# Interface mutations in a nanobody designed against thioredoxin

The starting design is a nanobody (VHH) modelled against a helix and neighbouring loops of thioredoxin from Bacillus thuringiensis.

Target sequence: MKVIKFFQKPCVPCNMLEDMLNGLGVKPDESYNVKEEDGMEKAGEFGVIKTPMLILLDDNGKEVQRYQGVGQTKVREILTKRGLI

Starting nanobody: QVQLQESGGGLVQAGGSLRLSCAASGGIDRFGVMAWFRQAPGKAREFAAGIFLLVDKTDYEDSVKGRFTISRDNAKNTMYLQMNSLKPEDTAVYYCAAVEKFSLDRYRRPEDYDYWGKGTQVTVSS

Residues are numbered sequentially along each chain, without an antibody numbering scheme. In the binder's CDR2, F52, L54 and V55 gather around target M40, with L54 also reaching V34, I49 and K50, and V55 reaching K35. In CDR3, F102 covers target M40 and G44, L104 lies against M40 and E41, and K101 rests on F46. Binder S103 hydrogen-bonds to target E41, close to the binder's acidic D105. From CDR1, D29 forms a salt bridge with target K50.

All structures and binding outcomes here are computational estimates, and none has been measured. Each mutant is made from, and compared with, the best design so far, called the incumbent. Mutations always refer to the binder.

## 1. F102P, D112Q and D114E

With F102P, D112Q and D114E, predicted affinity is far lower, and the mutant has no reliable placement. F102 packs against the target helix and shares a backbone hydrogen bond with G44, whereas neither aspartate makes steady contact. Proline lacks both the aromatic ring and the backbone NH, a plausible source of the loss.

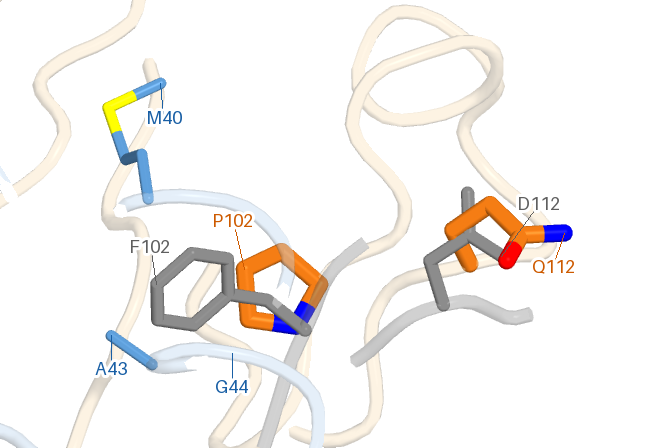
F102P and D112Q are shown with target M40, A43 and G44, with old side chains gray, new ones orange and target residues blue. These views use one predicted model apiece and draw its polar contacts as dashes; only those that persist from model to model count as bonds in the text.

## 2. L54T and V55I

L54T and V55I are predicted to weaken binding greatly. The original pair covers a largely nonpolar patch around target M40. Threonine is shorter and more polar than leucine, while isoleucine adds bulk beside it. Either could spoil the fit, although the new contacts are uncertain.

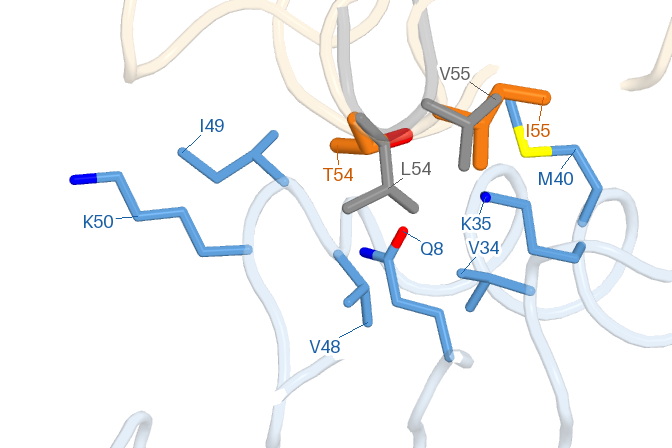
L54T and V55I are overlaid on the incumbent's pose near target V34, K35, M40 and I49.

## 3. F31V and L104Y

The F31V, L104Y mutant scores far below the incumbent and finds no dependable orientation. F31 only grazes target I49, but L104 sits against M40 and E41, and its backbone hydrogen-bonds to E41. A tyrosine ring may be too large for that arrangement.

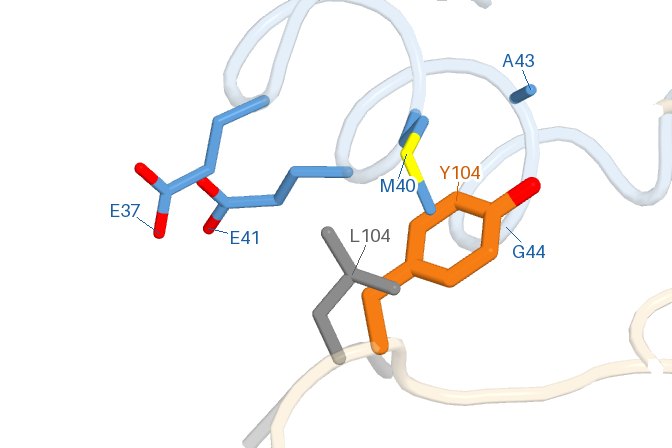
L104Y is shown beside target E37, M40 and E41.

## 4. K101Y and L104V

After K101Y and L104V, computed binding goes down sharply, leaving the pose uncertain. A rigid ring replaces the flexible lysine lying on target F46, and the shorter, β-branched valine may not reach M40 as leucine does. The two effects cannot be separated.

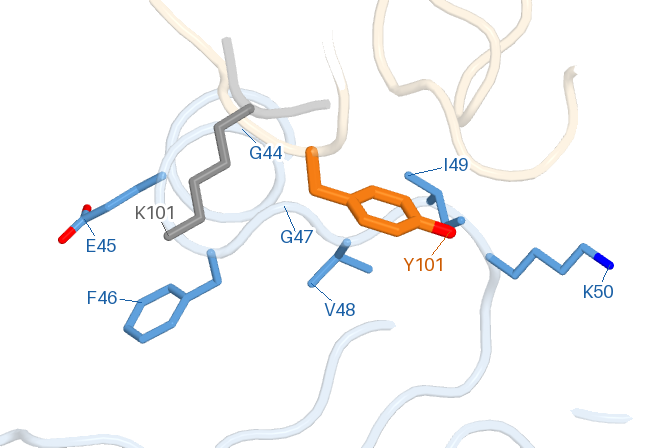
K101Y is superimposed on the incumbent's pose near target E45, F46 and G47.

## 5. R30M and V55R

R30M with V55R decreases predicted affinity steeply. R30 has only marginal contact with target I49, while V55 nestles against K35 and M40. No trustworthy complex emerges, but a long, positive arginine seems ill suited to a position between a lysine and a methionine.

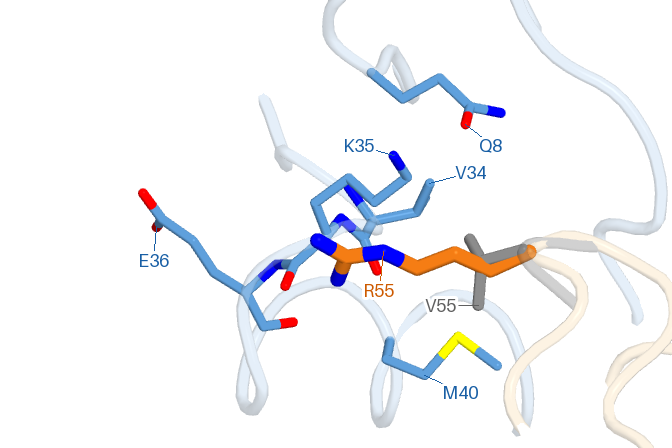
V55R is laid onto the incumbent's pose beside target V34, K35 and M40.

## 6. K101R and F102N

Combining K101R and F102N gives a much lower predicted affinity and no settled binding mode. Arginine preserves the charge and long chain found beside target F46. Asparagine is the more drastic substitution, since a small amide probably cannot replace a phenyl ring over target M40 and G44.

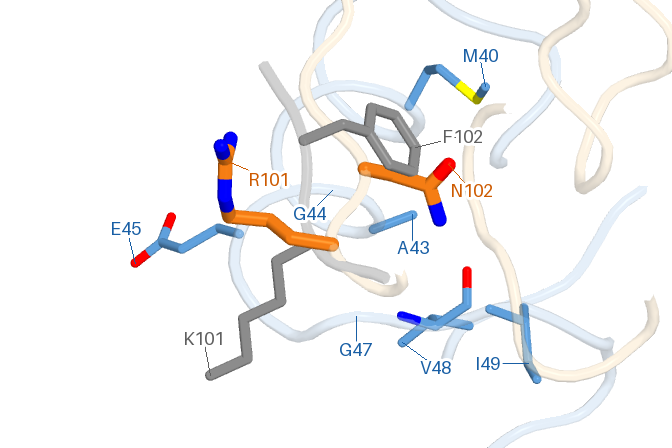
F102N and K101R are overlaid on the incumbent's pose near target M40, G44 and E45.

## 7. R30W, V55M and F102S

Together, R30W, V55M and F102S are predicted to weaken binding severely. Besides altering peripheral R30, they change two residues that touch target M40, lengthening one and stripping the ring from the other. Disrupted packing is a reasonable inference, though the mutant cannot be placed reliably.

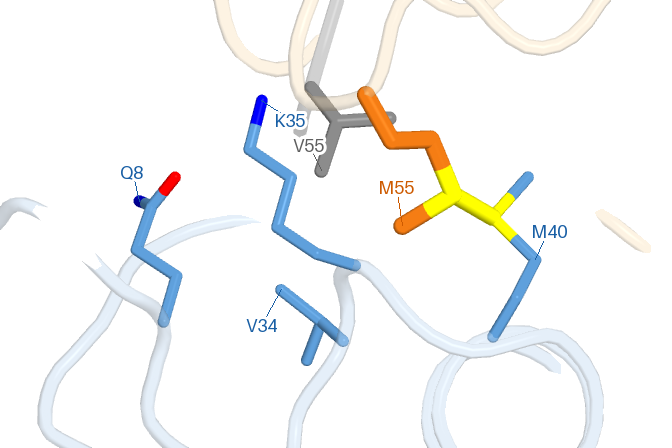
V55M is shown with target Q8, V34, K35 and M40.

## 8. F52I, K101F and F102M

The mutant carrying F52I, K101F and F102M scores far below the incumbent. Both binder rings on target M40 become aliphatic, and the residue facing F46 loses its charge. The new contacts are unresolved, but hydrophobicity alone appears insufficient at these positions.

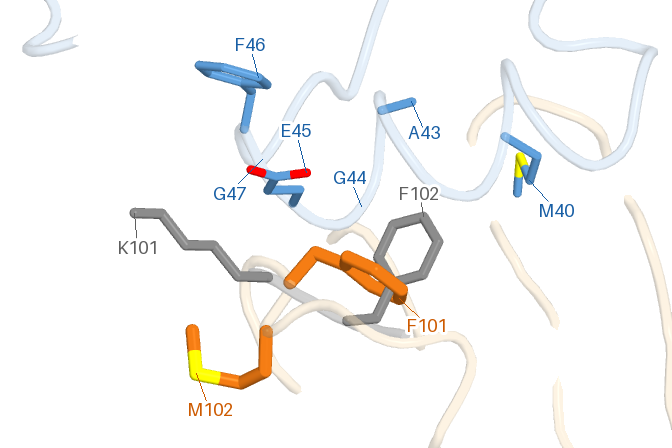
K101F and F102M are superimposed on the incumbent's pose beside target M40, G44 and F46.

## 9. D29E and S103Q

With D29E and S103Q, predicted affinity decreases greatly, so the starting design remains the incumbent. D29 pairs with target K50, and S103 hydrogen-bonds to E41. Both replacements keep similar chemistry but add length, which may misalign these interactions. The pose is too uncertain to confirm this.

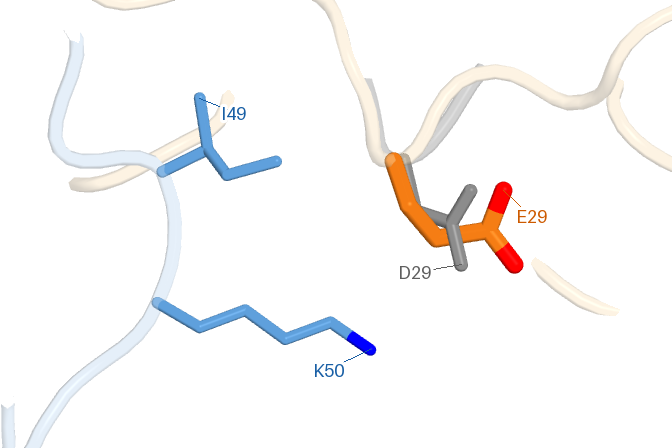
D29E is laid onto the incumbent's pose near target I49 and K50.

## 10. K101R and D105K

K101R and D105K are predicted to strengthen binding, and both are carried forward. R101 retains the contact with target F46, lies against E45 and hydrogen-bonds to the E45 backbone, despite approaching the positive target R66. K105 only brushes target E41, but it removes a negative charge from beside that glutamate. Relief of repulsion and the added hydrogen bond may both contribute. The acceptance of R101 also points toward F102N as the liability in mutant 6.

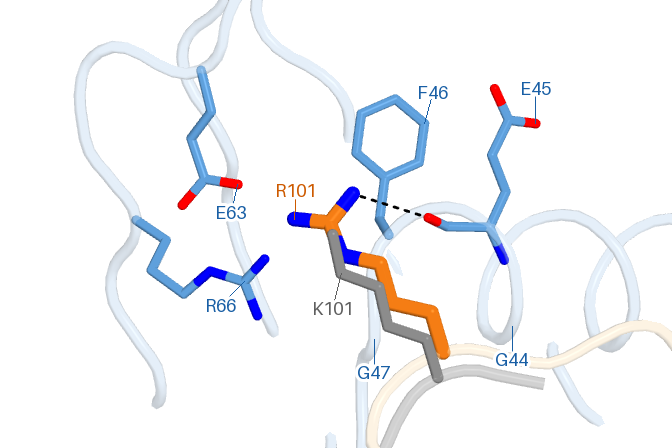
K101R is shown with target E45, F46, E63 and R66.

## 11. K57R and R106T

Adding K57R and R106T increases predicted affinity, making this mutant the incumbent. Where K57 has no steady contact, R57 forms a salt bridge with target E37 and leans on M40, plausibly through arginine's longer reach and broad charged group. Position 106 makes no steady contact before or after, though an indirect contribution remains possible. Nearby, binder L54 exchanges target M40 for V48, and L104 regains packing against target E41.

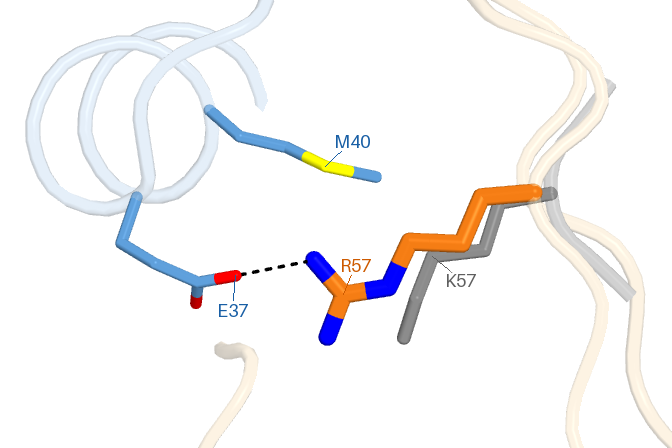
K57R is shown beside target E37 and M40.

## 12. D29S and R101K

D29S and R101K leave predicted affinity essentially unchanged, and the incumbent is retained. By this stage D29 no longer pairs with target K50, and either residue there merely skims I49. K101 keeps the contact with target F46 but gives up both the hydrogen bond to E45 and the close approach to R66, changes that may offset each other. This hints that D105K matters in mutant 10, without isolating it.

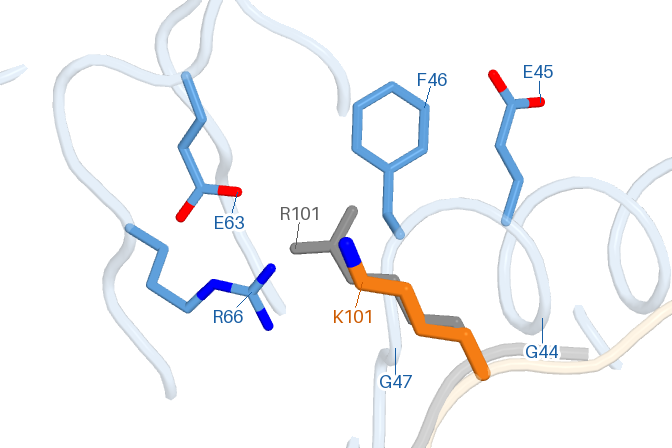
R101K is shown near target E45, F46 and R66.

## 13. D29S, F102Y and D112K

With D29S, F102Y and D112K, computed binding goes up, and all three enter the incumbent. Y102 preserves the packing and backbone hydrogen bond at target G44, and replaces packing on M40 with a hydrogen bond to its backbone. Binder L54 also gains contact with target T51. S29 still only grazes target I49, and position 112 has no steady contact in either form. The tyrosine hydroxyl therefore offers the most direct explanation, although it is not tested alone.

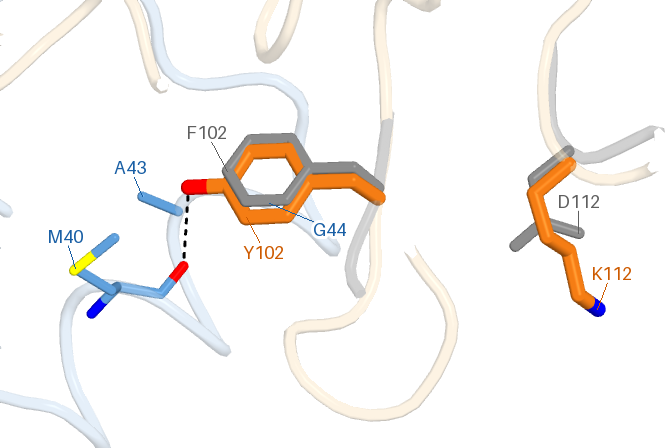
F102Y and D112K are shown with target M40, A43 and G44.

## 14. V55W, R101K and S103R

Predicted affinity for the V55W, R101K and S103R mutant is far lower, with no convincing pose. Since R101K is tolerated in mutant 12, suspicion falls on the two enlargements. Tryptophan may overfill valine's place among target V34, K35 and M40. Arginine complements the charge of target E41, but may not fit where serine makes its short hydrogen bond.

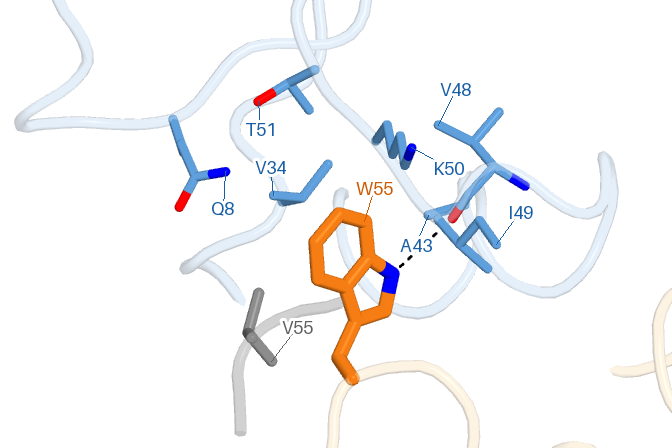
V55W is shown with target Q8, V34, I49 and T51.

## 15. S29R and Y102M

S29R and Y102M are predicted to weaken binding substantially. Methionine has neither the flat ring that covers target G44 nor a hydroxyl for the M40 backbone. Arginine at the peripheral position 29 could also be unwelcome near target K50. Without a reliable complex, both explanations remain tentative.

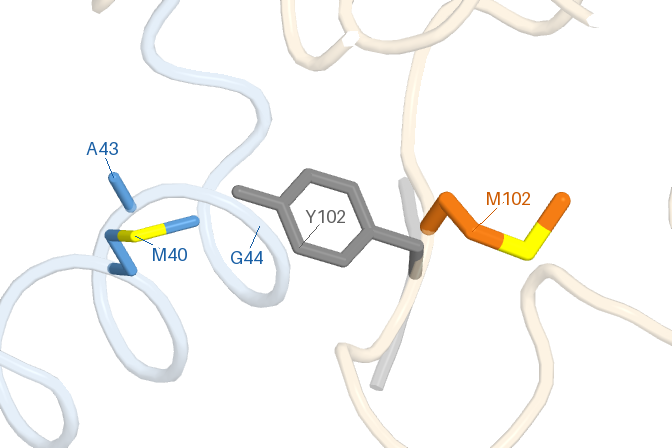
Y102M is shown beside target M40, A43 and G44.

## 16. F52L, V55I and Y102Q

The combination of F52L, V55I and Y102Q scores far below the incumbent. L52 and Q102 scarcely reach target M40, and the hydrogen bonds and G44 packing of Y102 disappear. I55 keeps valine's partners, which suggests that losing the two rings matters more. The disturbance also spreads: binder R57 loses its salt bridge with target E37, and L54 leaves V48 and T51. New contacts from L54 to target Q8 and from R101 to target G44 evidently do not compensate.

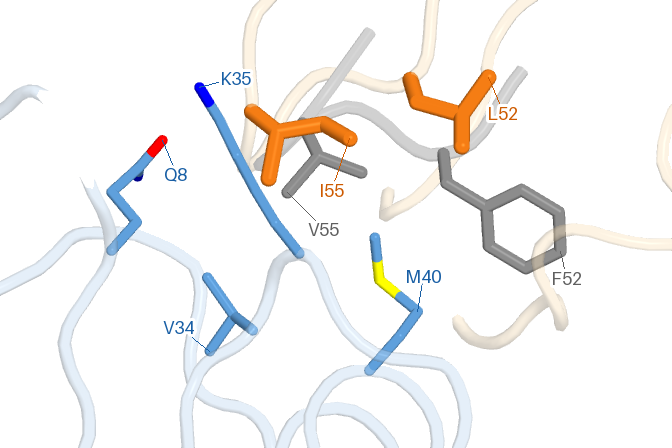
V55I and F52L are shown with target Q8, V34, K35 and M40.

## 17. L54F, V55D and L104R

On introducing L54F, V55D and L104R, computed binding goes down steeply, and the incumbent stands. L54 fits between target V34 and the loop from V48 to T51, where a rigid ring may crowd it. The other mutations put charges in place of nonpolar side chains on target M40, probably at a cost in desolvation. No dependable pose is available to distinguish these effects.

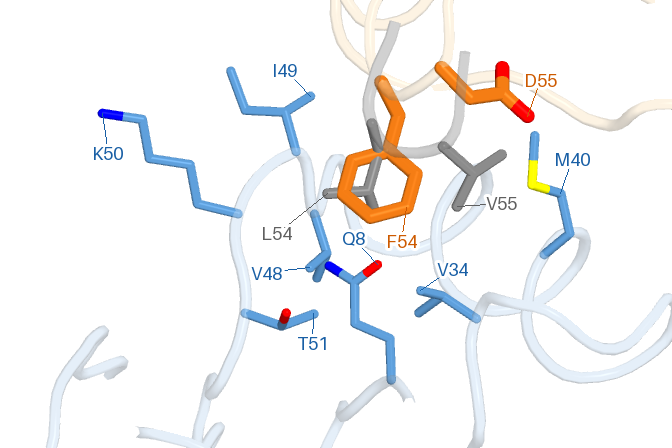
L54F and V55D are shown near target V34, M40, V48 and T51.

## The resulting design and the target's preferences

The best design is mutant 13, which carries D29S, K57R, K101R, F102Y, D105K, R106T and D112K. Its predicted affinity is far higher than that of the starting design, and its interface is modelled with confidence.

Final nanobody: QVQLQESGGGLVQAGGSLRLSCAASGGISRFGVMAWFRQAPGKAREFAAGIFLLVDRTDYEDSVKGRFTISRDNAKNTMYLQMNSLKPEDTAVYYCAAVERYSLKTYRRPEKYDYWGKGTQVTVSS

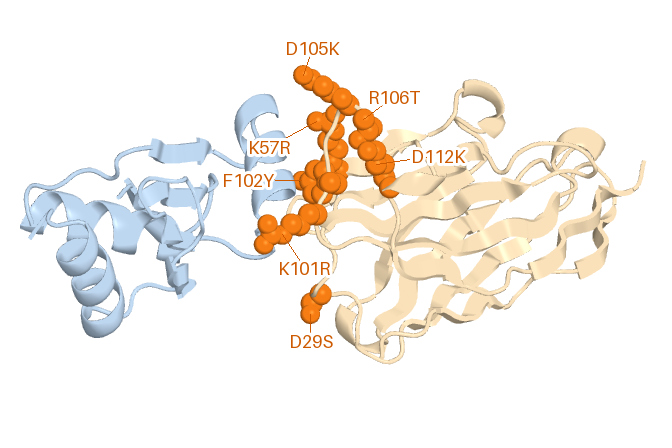
The final complex is shown with the target pale blue, the binder pale orange and side chains that differ from the start as orange spheres.

The predictions favor a closely fitted nonpolar surface around target M40 and the adjacent loops, supplied by binder F52, L54, V55 and L104. They also favor an aromatic ring at binder position 102 over target G44, with tyrosine adding a hydrogen bond to the M40 backbone. Around this core, the preferred residues complement the acidic target helix: arginine at 57 for E37, a small hydrogen-bonding serine at 103 for E41, arginine or lysine at 101 beside E45 and F46, and no negative charge at 105.

Because every mutant combines mutations, these preferences are inferences. On that basis, the predictions argue against removing the rings at 52 and 102, lengthening 103, or resizing or charging 54, 55 and 104. They favor keeping the shape of the core while adding polar partners and relieving repulsion at its edge.